# Questions at the interface: a nanobody against HPr

The target is HPr, a phosphocarrier protein from Bacillota that relays phosphate during bacterial sugar uptake. The binder is a nanobody. Residue numbers simply count along each chain.

Target sequence: MQKLTYKVKKMVGIHARPASALAQFARMYQSDIKLYCQNRCANAKRMVEIMELSIHKDEEILFEICGEDECRVVKALQQYCHSYL

Starting binder sequence: QVQLQESGGGLVQAGGSLRLSCAASGSISSDNAMGWYRQAPGKEREFVAGIVWFGLANYADSVKGRFTISRDNAKNTVYLQMNSLKPEDTAVYYCAVSVVDDDDDDDNFSSSFSYWGQGTQVTVSS

A model of the two together, with the target as the first chain:
């Protein structure tokens, strides 16, 4: 299992487009990916669950990644966060 | 409801190049991810490359620097340019599409991609 924390910098709220983008990014990988914000959890591959977290700018998020490609996912998520979150 | 048509596979010598194409048809939202997987004889299917609708691409470490994924959103078509091919790249290459569905709450999301093509053979001779 791999973990990644990140403080959201670029998002001005999570509406359908940012949530869809993250979900589609996560679905490219085999690993299970969980996203936490304020102790609430979402499947990062499910757009509706991401939207229900109500993530705002300056909030800390946590990814938990578990699977055969988890090391590759952690690297990819680091780049994703810096580029899009 | 989604149909995928791969093309461009074949036989090539080591060091050569091939370009795979996959056109998606049917009921596809614009918010999709497209990608390529491959399966060599006796091995499990493995990820090769993927690209989301806004252009962000990802690659397996074994193909970085040699393969380039791209897409034409107007045609719902994904391409895989494969350069500097090696015998270990020999496999059946599968096109895949993933779509996000707001009302899907079952376990079908356990797979990374929702729709798969029939596969195209790539054979790299030494």
């Amino acid at each position: 299992m791999q973990k990644l924390t990140y403080k959201v910098k670029k998002m001005v709220g999570i509406h359908a487009r940012p949530a869809s983008a993250l979900a589609q990014f996560a679905r490219m990988y085999q690993s299970d990916i969980k996203l936490y914000c304020q102790n609430r959890c979402a499947n990062a591959k499910r757009m509706v669950e991401i939207m229900e977290l109500s993530i705002h700018k300056d909030e800390e998020i946590l990814f938990e990644i578990c699977g055969e490609d988890e090391c590759r996912v952690v690297k990819a998520l680091q780049q994703y966060c810096h580029s899009y979150l | 409801q989604v149909q995928l048509q791969e093309s461009g596979g074949g036989l090539v010598q080591a060091g050569g190049s091939l370009r795979l194409s996959c056109a998606a048809s049917g009921s596809i939202s614009s918010d999709n991810a497209m990608g390529w997987y491959r399966q060599a004889p006796g091995k499990e299917r493995e990820f090769v490359a993927g690209i989301v609708w806004f252009g962000l691409a990802n690659y397996a470490d074994s193909v970085k620097g040699r393969f380039t994924i791209s897409r034409d959103n107007a045609k719902n078509t994904v391409y895989l340019q494969m350069n500097s091919l090696k015998p270990e790249d020999t496999a059946v290459y599968y096109c895949a599409v993933s779509v996000v569905d707001d009302d899907d709450d079952d376990d079908n999301f356990s797979s990374s991609f929702s729709y798969w093509g029939q596969g195209t053979q790539v054979t790299v001779s030494s």

Every structure and binding effect below is computed, not measured, and would need experiments to confirm it.

The site on the target is mostly helical, with nearby loops. It mixes greasy or aromatic residues (A21, F25, M28, M47, Y80, Y84) with positive ones (R17, R27, K45, R46, R72) and the polar Q24. In the starting model, binder CDR1 places D31 against target R17, S20 and Q24. CDR2 lays V52, W53, F54 and L56 on the greasy helical surface, while N58 meets Y29. CDR3 reaches Q24, R27 and M47 through S98, V99 and V100, with S112 and F113 close to R27 and M28.

Each mutant is compared with the baseline, the best design so far.

## 1. Position 30, CDR1

Can you tell me whether S to W at position 30 improves or worsens binding to the target?

Result: Worsens it, by prediction. S30 makes only slight contact with target R17. W30 has no reliably modelled place at the interface. A likely reason is size: a large aromatic ring replaces a very small side chain. The baseline keeps S30.

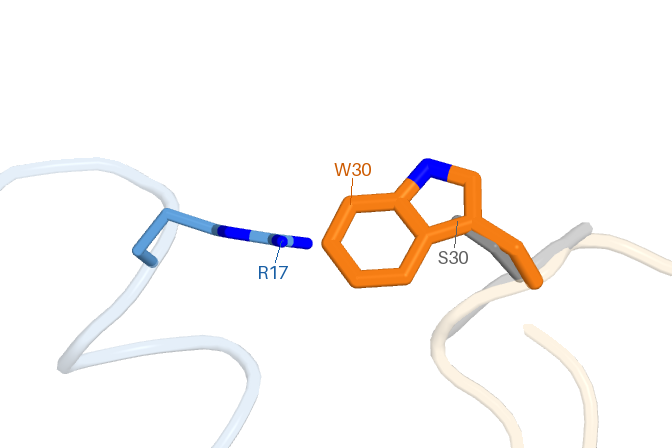
S to W at position 30, laid onto the earlier pose: old side chain gray, new one orange, target R17 blue. Throughout, dashed lines are the polar contacts of just the one model drawn; only those that persist from model to model count as bonds in the text.

## 2. Position 112, CDR3

Gain, loss or no change from S to F at position 112?

Result: A predicted loss. The S112 side chain hydrogen-bonds to the backbone of target R27. F112 cannot make that bond, and the mutant's pose is uncertain. Lost polarity and added bulk may both contribute. S112 stays.

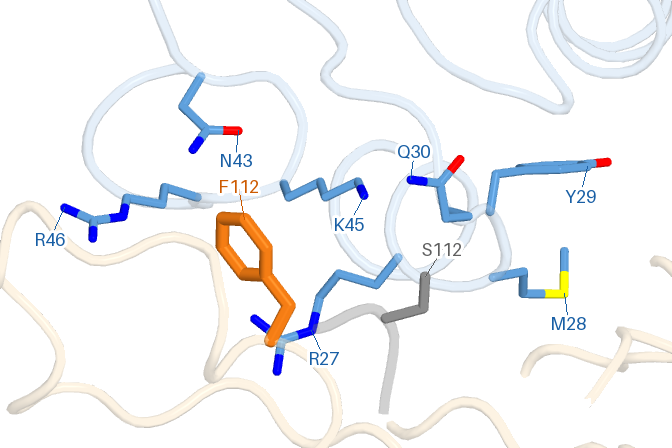
S to F at position 112, laid onto the earlier pose, near target R27, Y29 and K45.

## 3. Position 98, CDR3

If we make S to P at position 98, do we lose affinity?

Result: Yes, predicted affinity falls. S98 hydrogen-bonds to target Q24 through its backbone and to R27 as well. The model gives P98 no dependable contacts. Proline has no hydroxyl, so it cannot replace the serine side chain's hydrogen bonding, which may explain the drop. S98 stays.

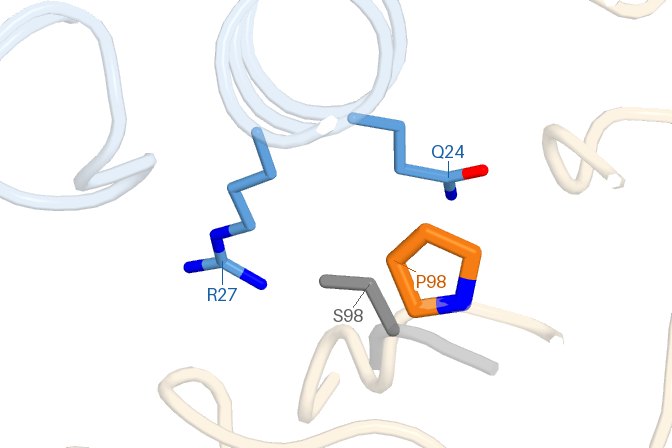
S to P at position 98, with target Q24 and R27.

## 4. Positions 100 and 105, CDR3

If V to P at position 100 and D to E at position 105 were the only differences from the baseline, would binding remain the same?

Result: Yes, it is predicted to stay about the same. V100 packs against target Q24 and M47; P100 keeps Q24 but loses M47. D105 only grazes R46, and E105 has no lasting contact. Binder D102 also loses its packing on V48. Proline is still nonpolar, which may soften the change, though the contacts don't fully explain a neutral result. Neither edit is carried forward.

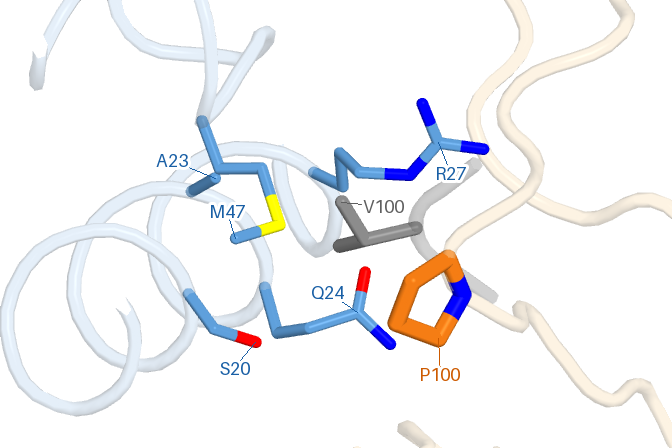
V to P at position 100, with target Q24, R27 and M47.

## 5. Positions 98 and 112, CDR3

How is binding affected by S to E at position 98 together with S to G at position 112?

Result: Negatively, according to the prediction. The baseline serines hydrogen-bond to target Q24 and R27, S98 to both and S112 to the backbone of R27. The mutant's contacts cannot be read with confidence. An acid near positive R27 sounds favorable, so charge alone does not explain the loss, and the pair does not show which edit is responsible. Both serines stay.

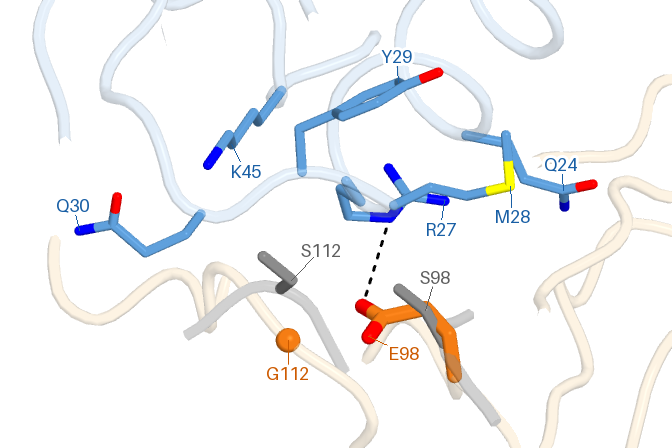
S to E at position 98 and S to G at position 112, near target Q24, R27 and Y29.

## 6. Positions 98 and 107, CDR3

Where does the mutant with S to Y at position 98 and D to Y at position 107 land relative to the baseline?

Result: Below it, in the predicted ranking. S98 holds target Q24 and R27, whereas D107 has no lasting target contact. Neither new tyrosine is confidently placed. The bulk of tyrosine at position 98 may be hard to fit, but the edits are not separated. Both original residues stay.

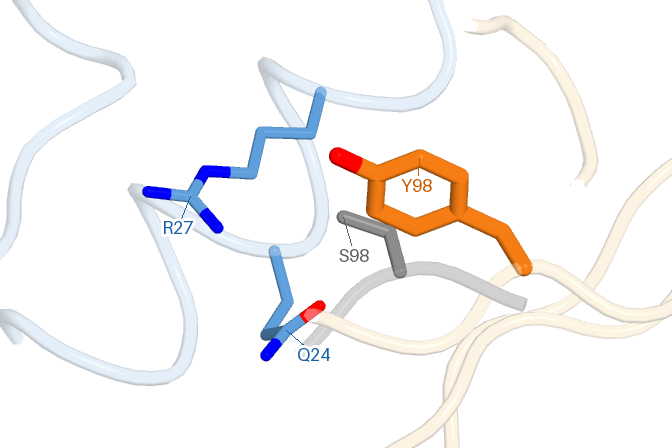
S to Y at position 98, with target Q24 and R27.

## 7. Positions 31 and 114, CDR1 and CDR3

Can you tell me whether D to T at position 31 plus S to D at position 114 improves or worsens binding to the target?

Result: Worsens it, the model predicts. D31 forms a salt bridge with target R17 and hydrogen bonds to S20 and Q24. S114 has no steady contact. T31 carries no charge, so it cannot keep the salt bridge, a plausible part of the loss. D114 is not confidently placed either, and its share is unknown. The baseline is unchanged.

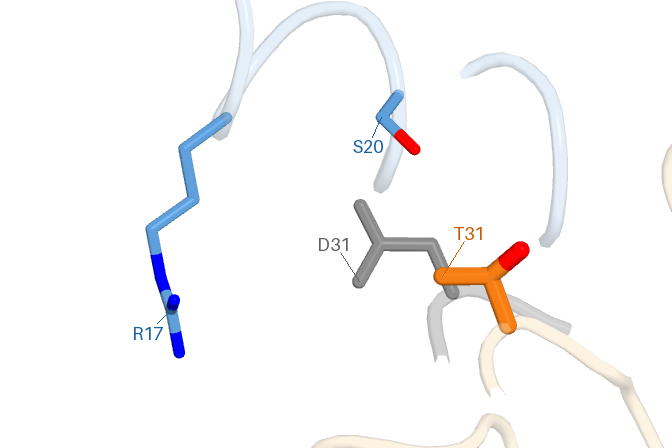
D to T at position 31, with target R17 and S20.

## 8. Positions 54 and 56, CDR2

Gain, loss or no change from F to Y at position 54 and L to Y at position 56?

Result: Loss, as predicted. F54 packs against target A21 and Y84, and L56 against F25 and Y80. The mutant has no trustworthy pose. Two added hydroxyls may suit this greasy surface poorly, though the pair leaves open which one matters. F54 and L56 stay.

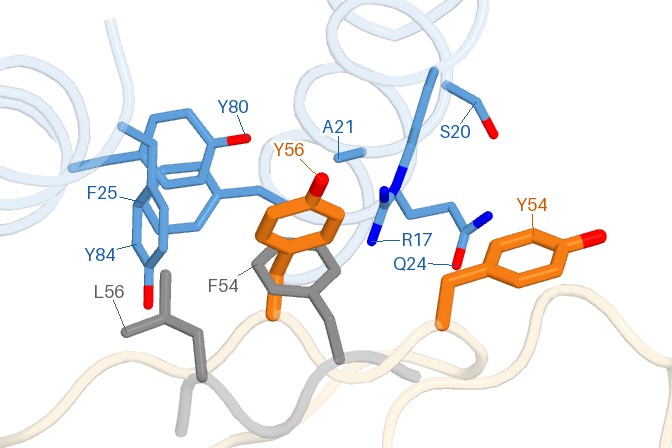
F to Y at position 54 and L to Y at position 56, near target A21, F25, Y80 and Y84.

## 9. Positions 30, 58 and 114

If we make S to G at position 30, N to Y at position 58 and S to N at position 114, do we lose affinity?

Result: Yes, affinity is expected to fall. In CDR2, N58 packs on target Y29 and hydrogen-bonds to it. S30 in CDR1 grazes R17, and S114 in CDR3 has no steady contact. None of the replacements is confidently positioned. Tyrosine's extra size at position 58 is one possible cause, but three edits are mixed here. None is kept.

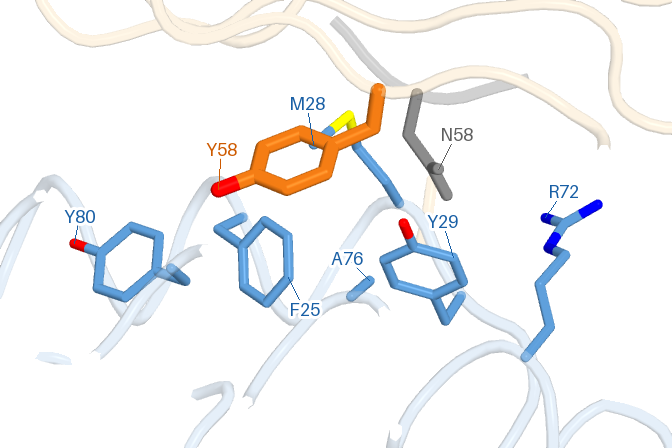
N to Y at position 58, near target Y29, R72 and Y80.

## 10. Positions 54 and 100, CDR2 and CDR3

If F to M at position 54 and V to L at position 100 were the only differences from the baseline, would binding remain the same?

Result: No, it is predicted to decrease. F54 packs on target A21 and Y84, and V100 on Q24 and M47. Both replacements are still greasy, yet the modelled pose becomes unreliable. Shape may matter as well as greasiness, but the contacts do not settle it. F54 and V100 stay.

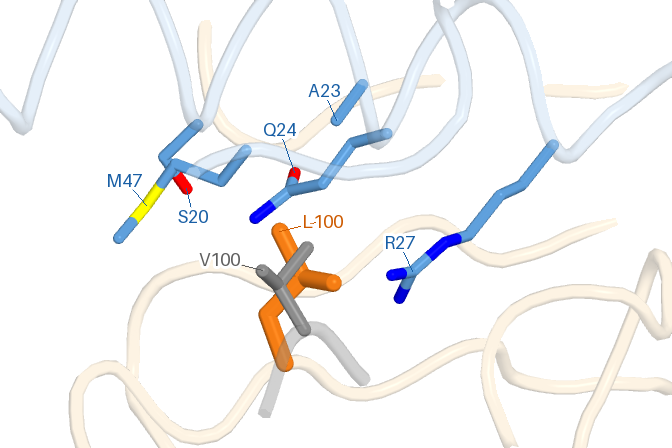
V to L at position 100, with target Q24, R27 and M47.

## 11. Positions 58 and 113, CDR2 and CDR3

How is binding affected by N to Y at position 58 with F to S at position 113?

Result: Negatively, by prediction. N58 contacts target Y29, while F113 packs on M28. Neither new side chain has a confident position. Serine is small and polar, so it offers M28 little greasy surface; that may contribute, alongside the change at position 58. Both edits are dropped.

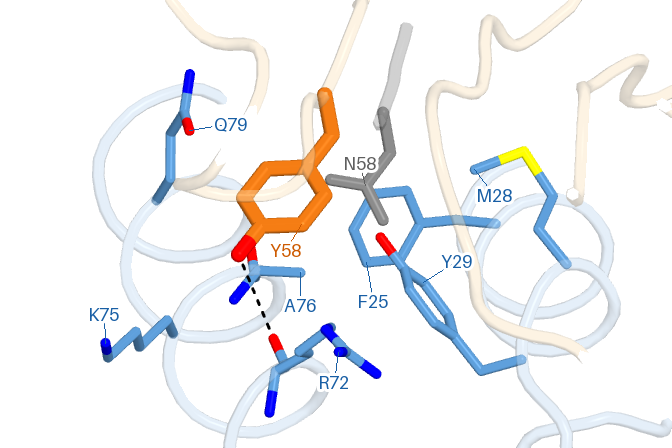
N to Y at position 58, near target Y29, R72 and Q79.

## 12. Positions 58 and 112, CDR2 and CDR3

Where does the mutant with N to D at position 58 and S to G at position 112 land relative to the baseline?

Result: Above it, in the predicted ranking. D58 keeps the hydrogen bond to target Y29 and adds a salt bridge with R72. G112 gives up its side-chain bond to R27 and only grazes its neighbors. Elsewhere, W53 gains a backbone hydrogen bond to Q24, while D31 and S98 lose theirs. The new pairing of opposite charges at position 58 is a likely help, though the edits are not isolated. Both carry forward.

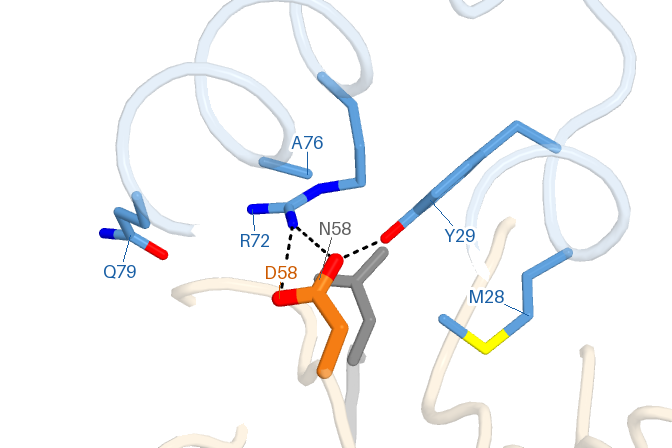
N to D at position 58, near target Y29 and R72.

## 13. Position 111, CDR3

Can you tell me whether S to G at position 111 improves or worsens binding to the target?

Result: Neither; it is predicted to be neutral. The S111 side chain hydrogen-bonds to the backbone of target Q30, and its backbone bonds to K45. G111 only skims Y29, Q30 and K45. Meanwhile, D58 gains packing on Y29, which may offset some of that loss. S111 stays for now.

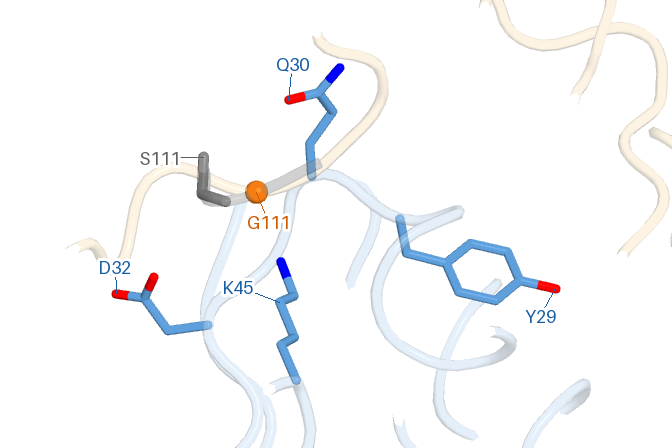
S to G at position 111, near target Y29, Q30 and K45.

## 14. Position 58, CDR2

Gain, loss or no change from D to P at position 58?

Result: A loss, and a large one by prediction. D58 hydrogen-bonds to target Y29 and forms a salt bridge with R72. P58 has neither the charge nor the polar side chain to do this, and the mutant has no dependable pose. Losing the acid is a reasonable explanation. D58 stays.

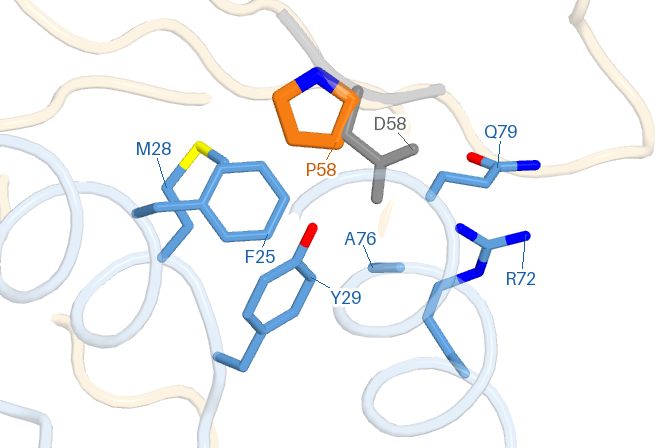
D to P at position 58, laid onto the earlier pose, near target Y29 and R72.

## 15. Position 53, CDR2

If we make W to S at position 53, do we lose affinity?

Result: No, we are predicted to gain it. W53 meets target Q24 through a backbone hydrogen bond. S53 keeps that bond and adds another hydrogen bond to Q24. A small polar side chain seems to suit this polar neighbor better than a bulky ring. The edit stands alone, so the predicted gain belongs to it. S53 joins the baseline.

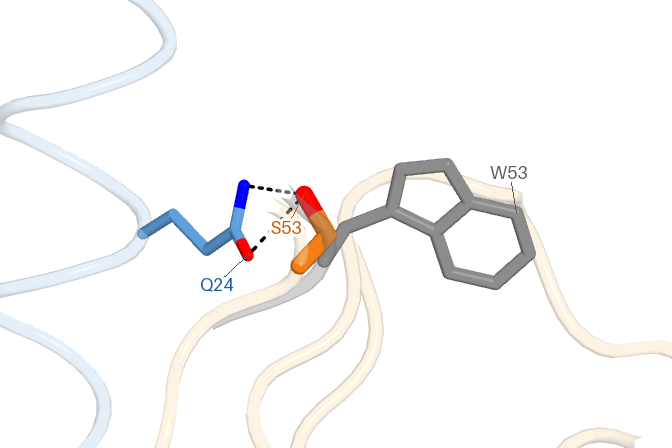
W to S at position 53, with target Q24.

## 16. Positions 31 and 57, CDR1 and CDR2

If D to N at position 31 and A to T at position 57 were the only differences from the baseline, would binding remain the same?

Result: No, it is predicted to increase. In the current baseline, D31 forms a salt bridge with target R27 and backbone hydrogen bonds to Q24 and R27. N31 gives up the salt bridge, but hydrogen-bonds to Q24, packs on it and keeps the backbone bond to R27. T57 only grazes M28. Y37 gains contacts with Q30, while F113 loses M28. Asparagine's polar, uncharged side chain may suit Q24, though T57's share is unresolved. Both edits carry forward.

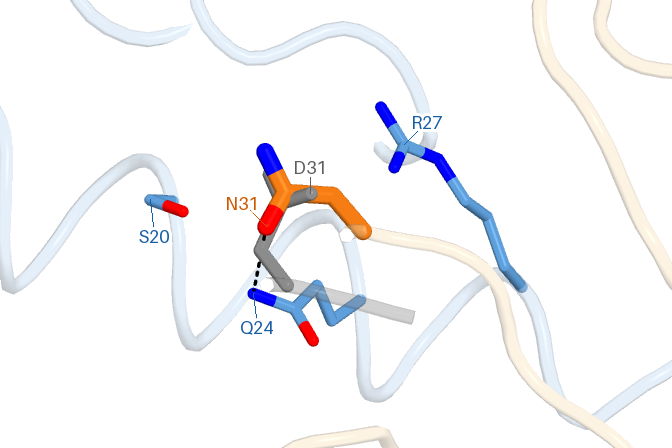
D to N at position 31, with target S20, Q24 and R27.

## 17. Positions 56 and 100, CDR2 and CDR3

How is binding affected by L to Y at position 56 and V to G at position 100?

Result: Negatively, the model predicts. Y56 keeps L56's packing on target F25, Y80 and Y84, and adds M28 and a hydrogen bond to the backbone of A76. G100, however, loses V100's packing on R27 and R46. The pose shifts, N31 loses its hydrogen bond to Q24, and Y37 loses Q30. Glycine's missing side chain may cost more than tyrosine adds, but the edits are not separated. L56 and V100 stay.

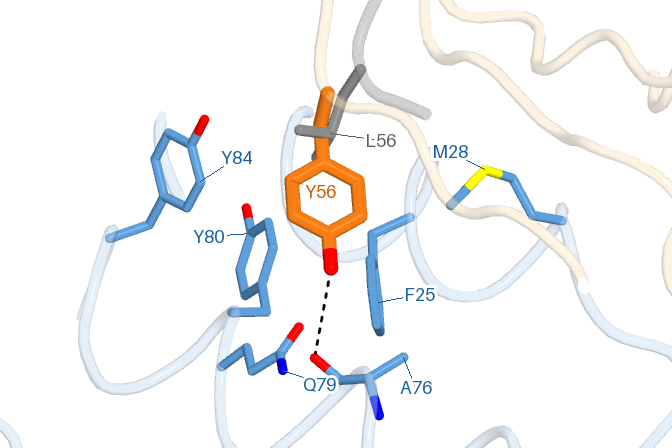
L to Y at position 56, near target F25, A76, Y80 and Y84.

## 18. Positions 52 and 56, CDR2

Where does the mutant with V to I at position 52 and L to V at position 56 land relative to the baseline?

Result: Above it, by prediction. V52 packs on target Q24 and M28; I52 packs on A21, Q24 and F25. V56 keeps all of L56's partners: F25, Y80 and Y84. The pose shifts, giving N31 a hydrogen bond to S20 and F54 packing on R17 and S20, while Y37 loses Q30. The slightly larger isoleucine may cover more greasy surface. Both edits carry forward as a pair.

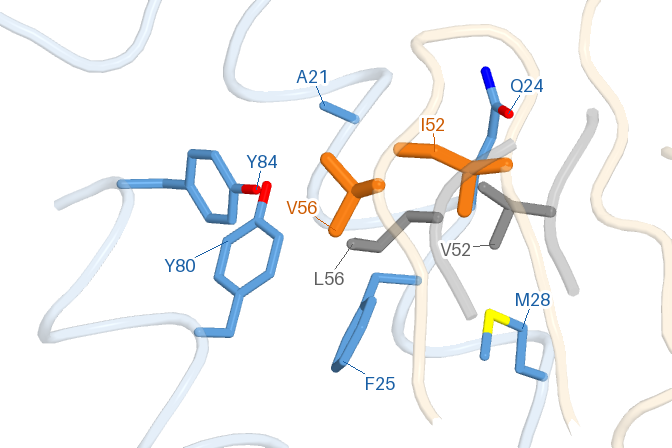
V to I at position 52 and L to V at position 56, near target A21, F25, Y80 and Y84.

## 19. Positions 102, 111 and 114, CDR3

Can you tell me whether D to E at position 102, S to G at position 111 and S to D at position 114 improves or worsens binding to the target?

Result: Improves it, by prediction. S114 has no steady contact, whereas D114 forms a salt bridge with target R27. G111 makes a backbone hydrogen bond to K45, and E102 only grazes V48. V100 gains packing on A23, Q24 and R27, while F109 loses a backbone bond to K45. The opposite charges of D114 and R27 offer a likely reason, but the three edits are not isolated. All three carry forward.

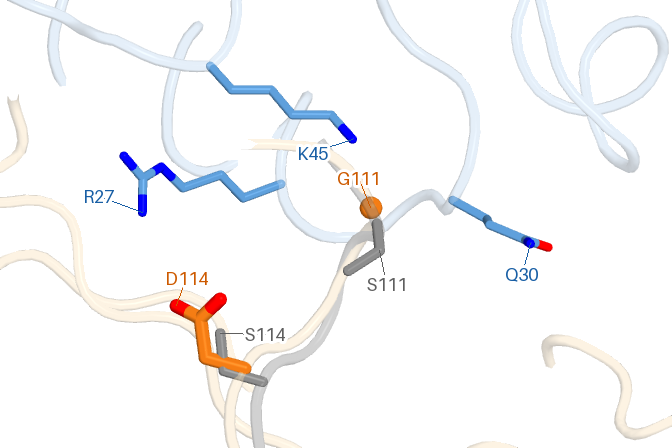
S to G at position 111 and S to D at position 114, with target R27, Q30 and K45.

## The final design and what this target wants

This last mutant is the overall best, predicted to bind far better than the start, with a confidently modelled interface.

Final binder sequence: QVQLQESGGGLVQAGGSLRLSCAASGSISSNNAMGWYRQAPGKEREFVAGIISFGVTDYADSVKGRFTISRDNAKNTVYLQMNSLKPEDTAVYYCAVSVVDEDDDDDNFSGGFDYWGQGTQVTVSS

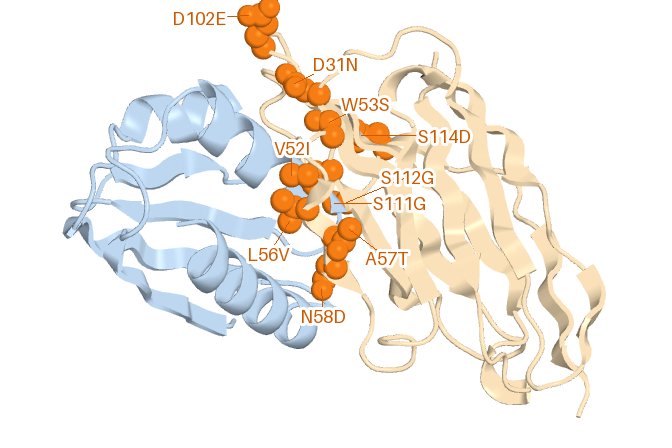
The whole final complex, target pale blue and binder pale orange, with side chains that differ from the start as orange spheres.

The predictions favor a greasy CDR2 center. I52, F54 and V56 cover target A21, F25, Y80 and Y84, and aliphatic side chains serve well at 52 and 56. Tyrosine at 56 appears only in weaker mutants, always with another edit. F54 also fares best unchanged, though neither of its replacements is tested alone.

Around that center, polarity and charge matter. Position 58 favors an acid that can reach R72 and Y29; proline there is the clearest thing to avoid, and tyrosine looks poor in combinations. Position 53 favors small, polar serine beside Q24. Asparagine at 31 appears in a better mutant and threonine in a worse one, both with companion edits.

In CDR3, keep a modest greasy side chain at 100 and small serine at 98, where proline, glutamate and tyrosine all accompany losses. Avoid phenylalanine at 112; glycine is workable there in the right background. Glycine at 111 is neutral when tested alone. An acid at 114 can pair with R27, but its value seems to depend on context, since it appears in both a weaker and a stronger mutant. At the CDR1 edge, avoid a bulky tryptophan at 30.